# Helical minibinder contacts with a bacterial PIN domain-containing protein

This site on a bacterial PIN domain-containing protein posed a mixed chemical problem: a binder had to cover aromatic and aliphatic side chains while accommodating the charges and backbone groups beside them. All structures and binding outcomes described here were computed, with no experimental measurements behind them.

Target sequence: MTCTFLDSGVLIAAARGEGAIAQRALAILRDPNRDFASSIFLKLEVLPKAIYNSRNSEVRFYKAYFDAVSYWAENIDQIIQNAYREVSESGLGAMDALHVAAAVLVGAEEFITNEKLEKSIHRTESIPVISIRYVWQYFSRNATVDTGSLRSSTATA

Starting binder sequence: MIKKLKKIIKKFKKQLKKLISSKPKSRKEFEKKLQPLAKEFKKDVMKLLKEYAESGDDDEEIAEEFDELMEEMDEDFTKDYEEMMKEFQ

Co-folded model of the target and the binder:
């Protein structure tokens, strides 16, 4: 079992989108070898705005995701303190720093994002960051990788 | 940065072409051999990005070209990967 922390872009892609990015996000969420970790900061980032915009299917999706989260980073003071360090050392945006700090504190083994490689989230050295934007990146971690989402347009079974 | 990135991409593509030409017998064998190549490619790209950030340069045109090259490389990789998967059907 791999402890995985997702950023908001991955959840949004899974909840809203069609196409390759959405299928990659959904494949991660369905992976039986992953347990998910999160924090209230990620919930705050995605759920209230979906409620405000009356996006009922998104609201149901996010609630289902958060109900299924196995590990919660709960020490808010420590998360904020560690996020300060992430910004100071790696130049992350404030929300990204909170997410990375939460992921590290809860013991997540990977952080999955929807960001392009030149974005600041990739500068952190505190946790391995994987972007669903790149097919090749799925192979950079371990010898066995779930690539089901990579073939959503062409089935191989 | 861009010249170095192009060199890193060319190296990865050459390594991938050699792997595909060796005709791996299964998806598992192919992916096992692919993993160290992808790991090296990631390390090289991230080192380049770190060097660029430390130099203090912040050129929007360079960032756009970097992104375009990375997207093009990923599209080429995806085509090669999918073509290889057809060989295992």
């Amino acid at each position: 079992m791999t402890c995985t922390f997702l950023d908001s872009g991955v959840l949004i892609a899974a909840a809203r989108g069609e196409g390759a990015i959405a299928q990659r996000a959904l494949a991660i969420l369905r992976d039986p070898n992953r347990d998910f970790a999160s924090s209230i900061f990620l919930k705050l980032e995605v759920l209230p705005k979906a409620i405000y915009n009356s996006r009922n299917s998104e609201v149901r999706f996010y609630k289902a995701y958060f109900d299924a989260v196995s590990y919660w980073a709960e020490n808010i003071d420590q998360i904020i303190q560690n996020a300060y360090r992430e910004v100071s050392e790696s130049g992350l945006g404030a929300m990204d720093a909170l997410h990375v700090a939460a992921a590290v504190l809860v013991g997540a083994e990977e952080f999955i994002t929807n960001e392009k490689l030149e974005k600041s989230i990739h500068r952190t050295e505190s946790i391995p960051v994987i972007s669903i934007r790149y097919v090749w990146q799925y192979f950079s971690r371990n010898a066995t990788v779930d690539t089901g989402s990579l073939r959503s347009s062409t089935a191989t079974a | 940065m861009i010249k170095k990135l192009k060199k890193i991409i060319k190296k990865f593509k050459k390594q991938l072409k050699k792997l595909i030409s060796s005709k791996p017998k299964s998806r598992k064998e192919f992916e096992k051999k692919l993993q160290p190549l992808a790991k090296e490619f990631k390390k090289d790209v991230m080192k380049l990005l770190k060097e660029y950030a430390e130099s203090g340069d912040d050129d929007e045109e360079i960032a756009e070209e970097f992104d375009e090259l990375m997207e093009e490389m990923d599209e080429d990789f995806t085509k090669d990967y999918e073509e290889m998967m057809k060989e295992f059907q």

The binder initially laid its second and third helices against target W136 and F139 and the target loop spanning K116 to E118. A script introduced mutations into the incumbent, the best design so far, and they were carried forward only if the new design replaced it. Residues belong to the binder unless assigned to the target.

## The periphery and the aromatic core

Design 1 combined S21K, at a site without stable target contact, with A63E, where alanine had grazed target E118. The predicted outcome was essentially unchanged affinity. Neither new side chain engaged the target, although the pose shifted.

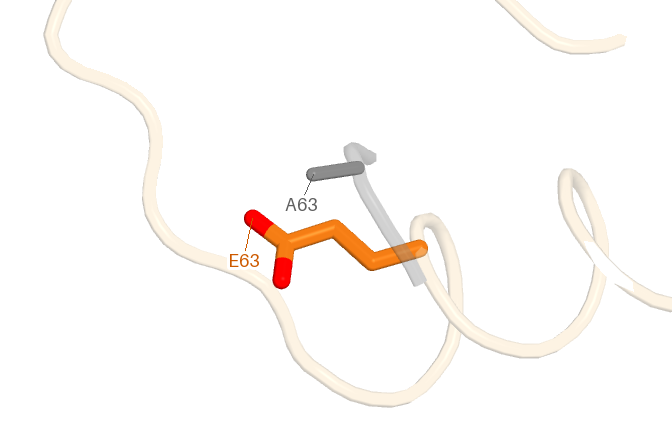
A63E, with no target residue near enough to draw; close-ups show old side chains in gray, new ones in orange and target residues in blue. Here and below, any dashes link polar atoms that lie close in one sampled model; a bond that most other predictions lack is treated as absent in the text.

Design 2 introduced M70F and M73F in helix 3, where both methionines had touched target W136 and M70 also met target L117. The pair was expected to lower affinity sharply. No reliable pose emerged; rigid rings may have fitted poorly where flexible chains had sat.

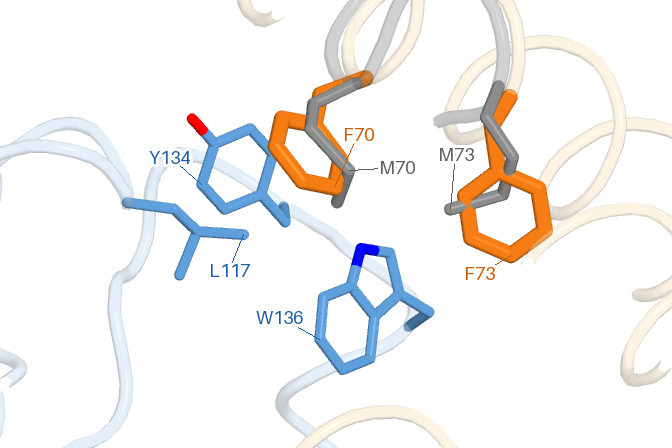
M70F and M73F with target L117, Y134 and W136.

Design 3 carried F41L and D74E. F41 had contacted target W136, while D74 had hydrogen-bonded to the backbone of target V135 and W136. The result was likely a looser binder than the incumbent. L41 kept its contact, but E74 lost both hydrogen bonds, suggesting that its extra methylene misplaced the carboxylate.

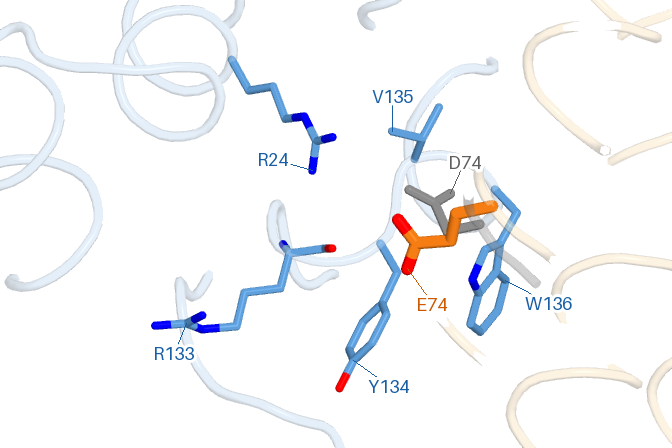
D74E with target R24 and R133 to W136.

Design 4 paired K32W, at a noncontacting position, with F77M, whose original ring had rested against target V135, W136 and F139. The takeaway was that predicted binding held steady. W32 brushed target N142, and M77 retained target V135 and W136, perhaps preserving enough hydrophobic cover.

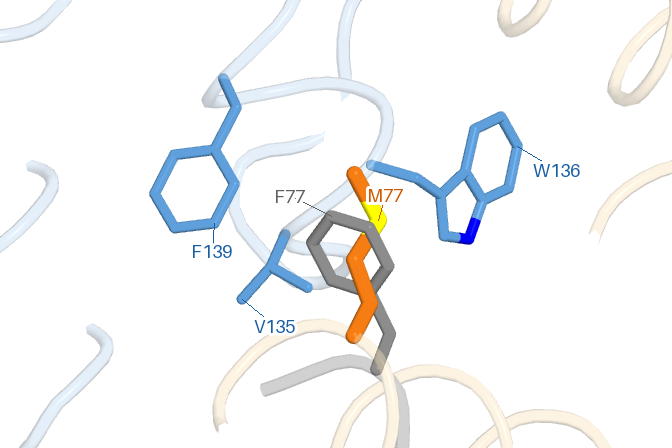
F77M with target V135, W136 and F139.

Design 5 replaced the backbone-binding aspartate through D74Y and the noncontacting terminal residue through Q89Y. The predicted outcome was a large loss of affinity. The binder could not be placed reliably. A bulky ring at position 74 was the plausible cause, though it was not tested alone.

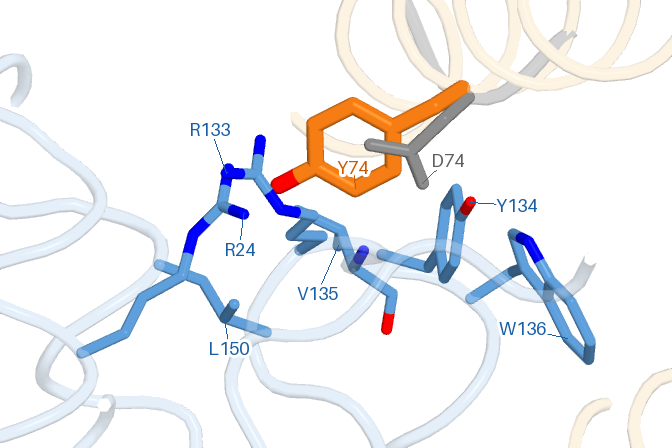
D74Y, laid onto the earlier design's pose, with target R24, R133 to W136 and L150.

## Helix 2 and the contacts at the charged loop

Design 6 made R27K and K28E early in helix 2, where neither residue had held a persistent contact. The mutations were expected to leave affinity intact. Both positions stayed free of the target, which probably explained their tolerance.

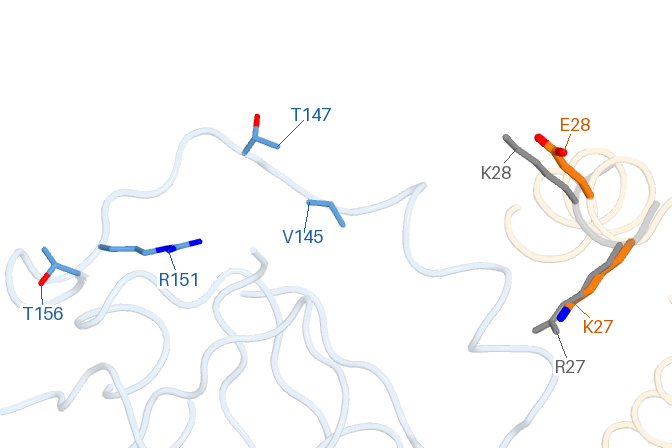
R27K and K28E with target V145, T147, R151 and T156.

Design 7 combined E31L, F66Y and D67T. The original residues had respectively touched target F139, touched target E118 and formed a salt bridge with target K116. Modelled binding was neither appreciably tighter nor looser. L31 met target A143, Y66 made only glancing contacts and T67 disengaged, suggesting a dispensable salt bridge.

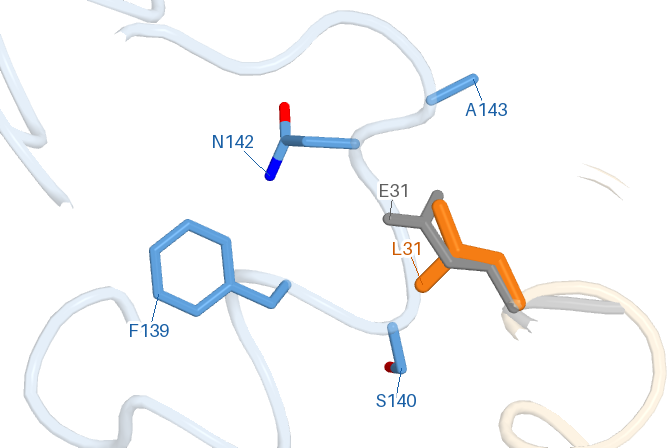
E31L, with the old binder laid onto the new pose, beside target F139, S140, N142 and A143.

Design 8 joined L34A, at a contact with target F139, to D67R at the salt bridge. On balance, predicted binding held steady. A34 still reached target F139, and R67 lay against target E118. Removing the aspartate's repulsion with that glutamate may have offset the lost bridge.

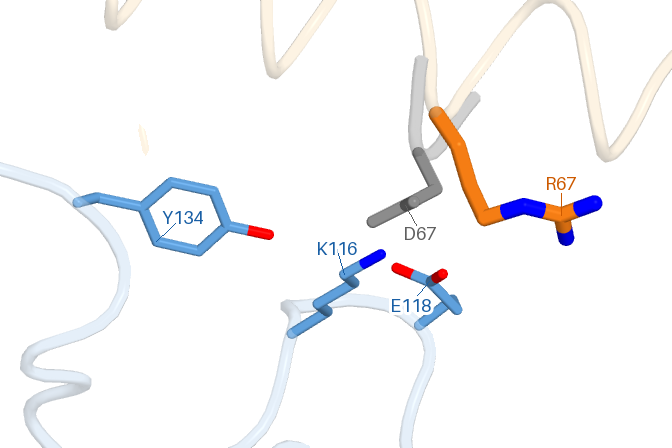
D67R with target K116, E118 and Y134.

Design 9 introduced L34E and A38I, where both residues had contacted target F139 and A38 also met target S140. A loss of affinity was predicted. In a shifted pose, E34 only skimmed target S140 and I38 moved to target W136. Added charge, added bulk or both may have disturbed the fit around target F139.

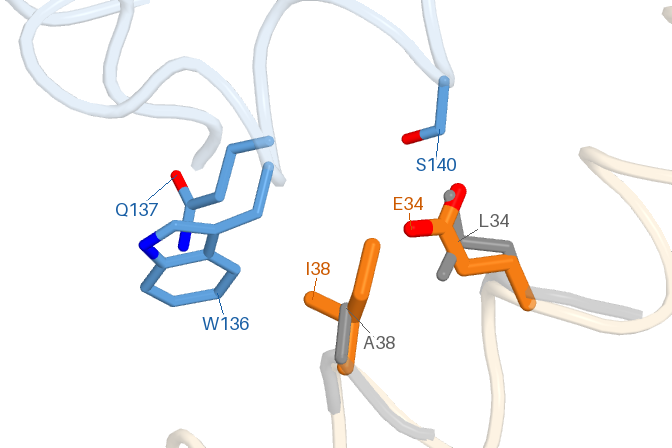
A38I and L34E, with the old binder laid onto the new pose, beside target W136, Q137 and S140.

Design 10 carried F41E and D67N, at contacts with target W136 and K116, respectively. Affinity was expected to remain about the same. Both replacements kept those neighbors, without the salt bridge, implying that neither the ring at 41 nor the charge at 67 was essential.

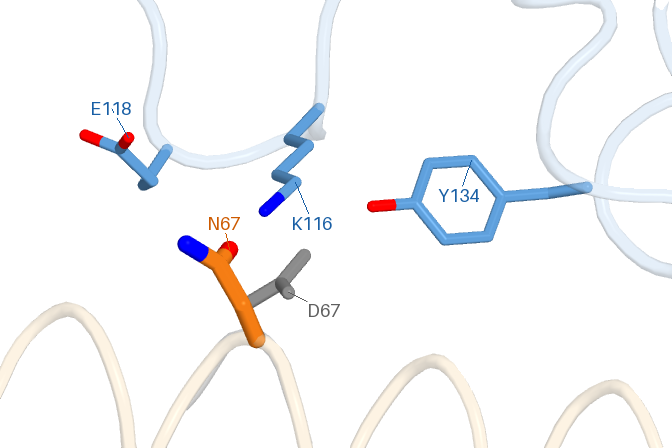
D67N with target K116, E118 and Y134.

Design 11 altered two noncontacting residues through R27N and K32I. It likely bound about as tightly as the incumbent. N27 remained unengaged and I32 grazed target A143, apparently burying too little surface to matter.

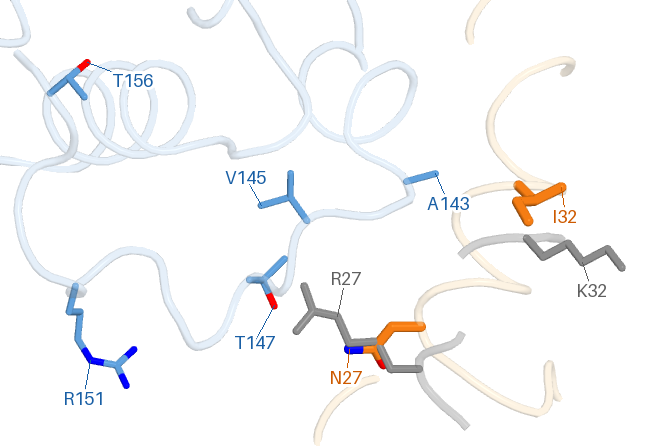
R27N and K32I with target A143, V145, T147, R151 and T156.

Design 12 paired A38L, facing target F139 and S140, with F66Q, whose original ring had touched target E118. Overall, predicted binding deteriorated. L38 added a contact with target W136, while Q66 nearly lost target E118. Together with design 9, this suggested limited room at position 38, although neither design isolated that effect.

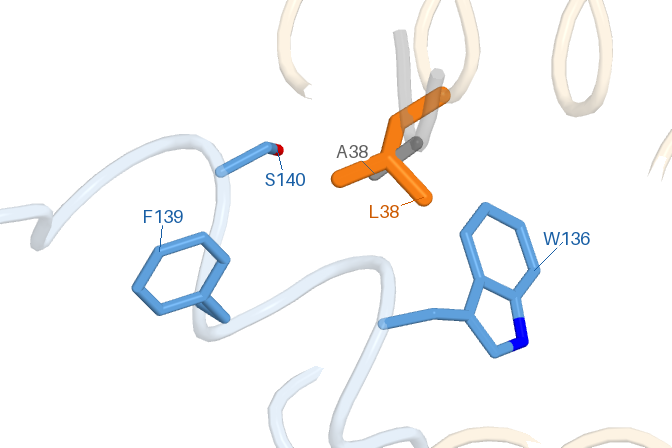
A38L with target W136, F139 and S140.

## The target backbone and the surface around F139

Design 13 combined A63Y, at the marginal contact with target E118, with D74N, at the hydrogen bonds to target V135 and W136. The predicted outcome was a gain of affinity, and this design became the incumbent. The pose shifted, Y63 lay against target E118, and N74 bonded to the backbone of target R133 and V135. Tyrosine's longer reach, the amide's ability to both donate and accept hydrogen bonds, or both could have helped.

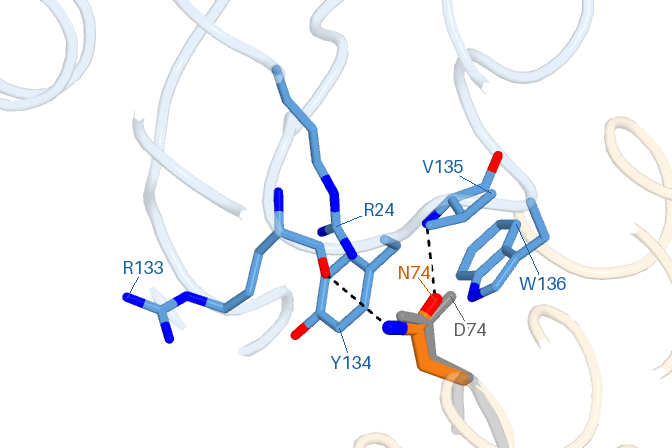
D74N with target R24 and R133 to W136.

Design 14 added K28E and Q35R. In the incumbent, K28 had no stable contact and Q35 only brushed target F139. The pair was expected to raise affinity, and both were retained. E28 stayed unengaged, R35 settled against target F139, and A38 gained contacts with target F139 and S140 as the pose moved. Arginine suits aromatic surfaces, and K28E had appeared neutral in design 6, making Q35R the likelier contributor.

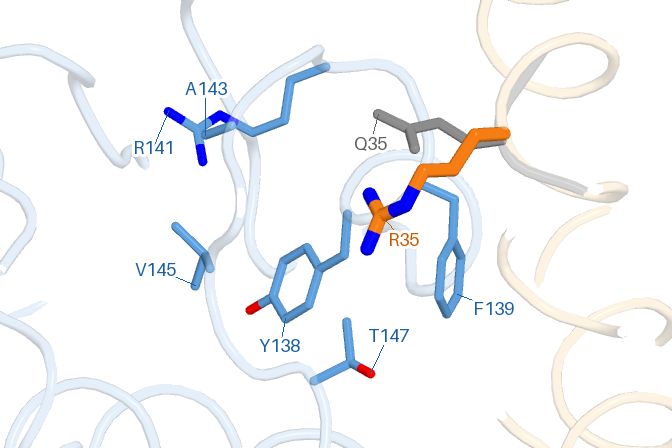
Q35R, with the old binder laid onto the new pose, beside target Y138, F139, R141, A143, V145 and T147.

## Helix 2 and the surface around target L117

Design 15 introduced M46K, at a contact with target H122, and A53R, at a noncontacting site. Modelled binding was neither clearly tighter nor looser than the incumbent's. K46 scarcely reached target H122, while R53 met target R123, where like charges may have cancelled any packing benefit.

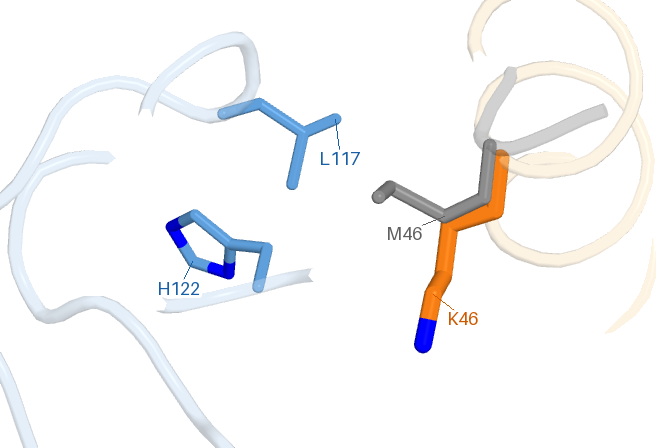
M46K with target L117 and H122.

Design 16 carried K39N and L49K. K39 had touched target S140 and R141, and L49 had covered target L117 and E118. The takeaway was a severe deterioration in predicted binding. N39 kept only target S140, R35 left target F139, and K49 hydrogen-bonded to the backbone of target L117, E118 and K119. Those bonds may not have repaid the cost of desolvating lysine, although K39N could also have contributed.

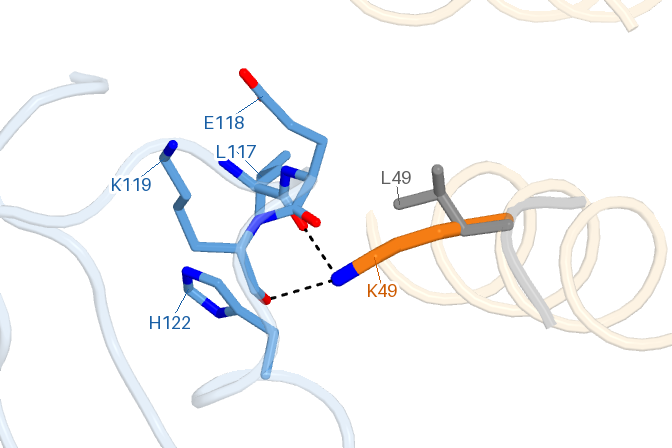
L49K with target L117, E118, K119 and H122.

Design 17 combined K39R, V45L and A53R. K39 had contacted target S140 and R141, V45 had grazed target L117, and A53 had no partner. A gain of affinity was predicted, and all three were retained. R39 hydrogen-bonded to the backbone of target R141, L45 bridged target L117 and W136, and R53 again met target R123. Since A53R had accompanied no gain in design 15, the new bond and fuller hydrophobic packing were the likelier explanations.

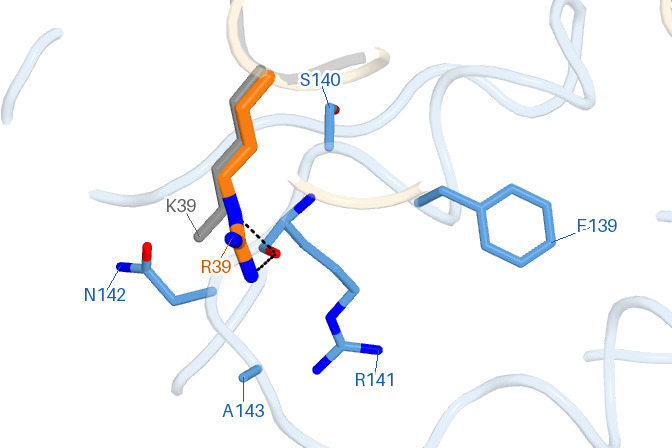
K39R with target F139 to A143.

## The assembled interface

Design 17 was the best overall, carrying K28E, Q35R, K39R, V45L, A53R, A63Y and D74N. Its interface was modelled with confidence, and its predicted binding far surpassed that of the starting design.

Final binder sequence: MIKKLKKIIKKFKKQLKKLISSKPKSREEFEKKLRPLAREFKKDLMKLLKEYRESGDDDEEIYEEFDELMEEMNEDFTKDYEEMMKEFQ

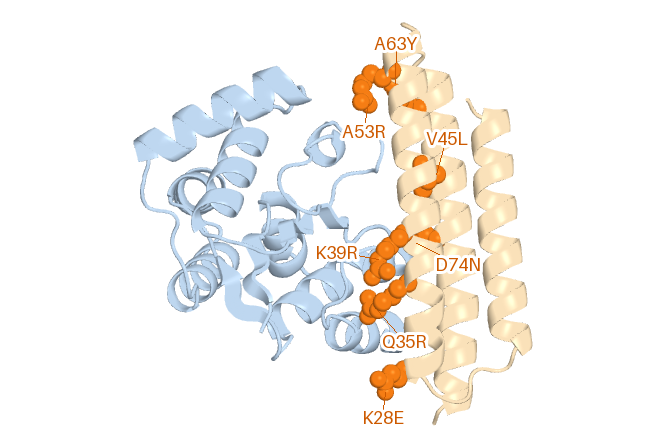
The final complex, with the target in pale blue, the binder in pale orange and side chains that differ from the start as orange spheres.

The predictions favored aliphatic or flexible hydrophobic residues at binder positions 45, 49 and 70, covering the patch formed by target L117 and W136. Around target F139, they favored a small A38 accompanied by L34, R35, F77 and Y81. Preferred polar contacts ran from N74 and R39 to the target backbone, with Y63 resting against target E118. Because mutations came in groups, these individual assignments remained inferences.

Positions 27, 28, 32 and 67 tolerated varied chemistry, and the salt bridge to target K116 appeared optional. The predictions disfavored designs with glutamate or tyrosine at 74, paired phenylalanines at 70 and 73, larger aliphatic residues at 38, or lysine in place of the hydrophobic L49.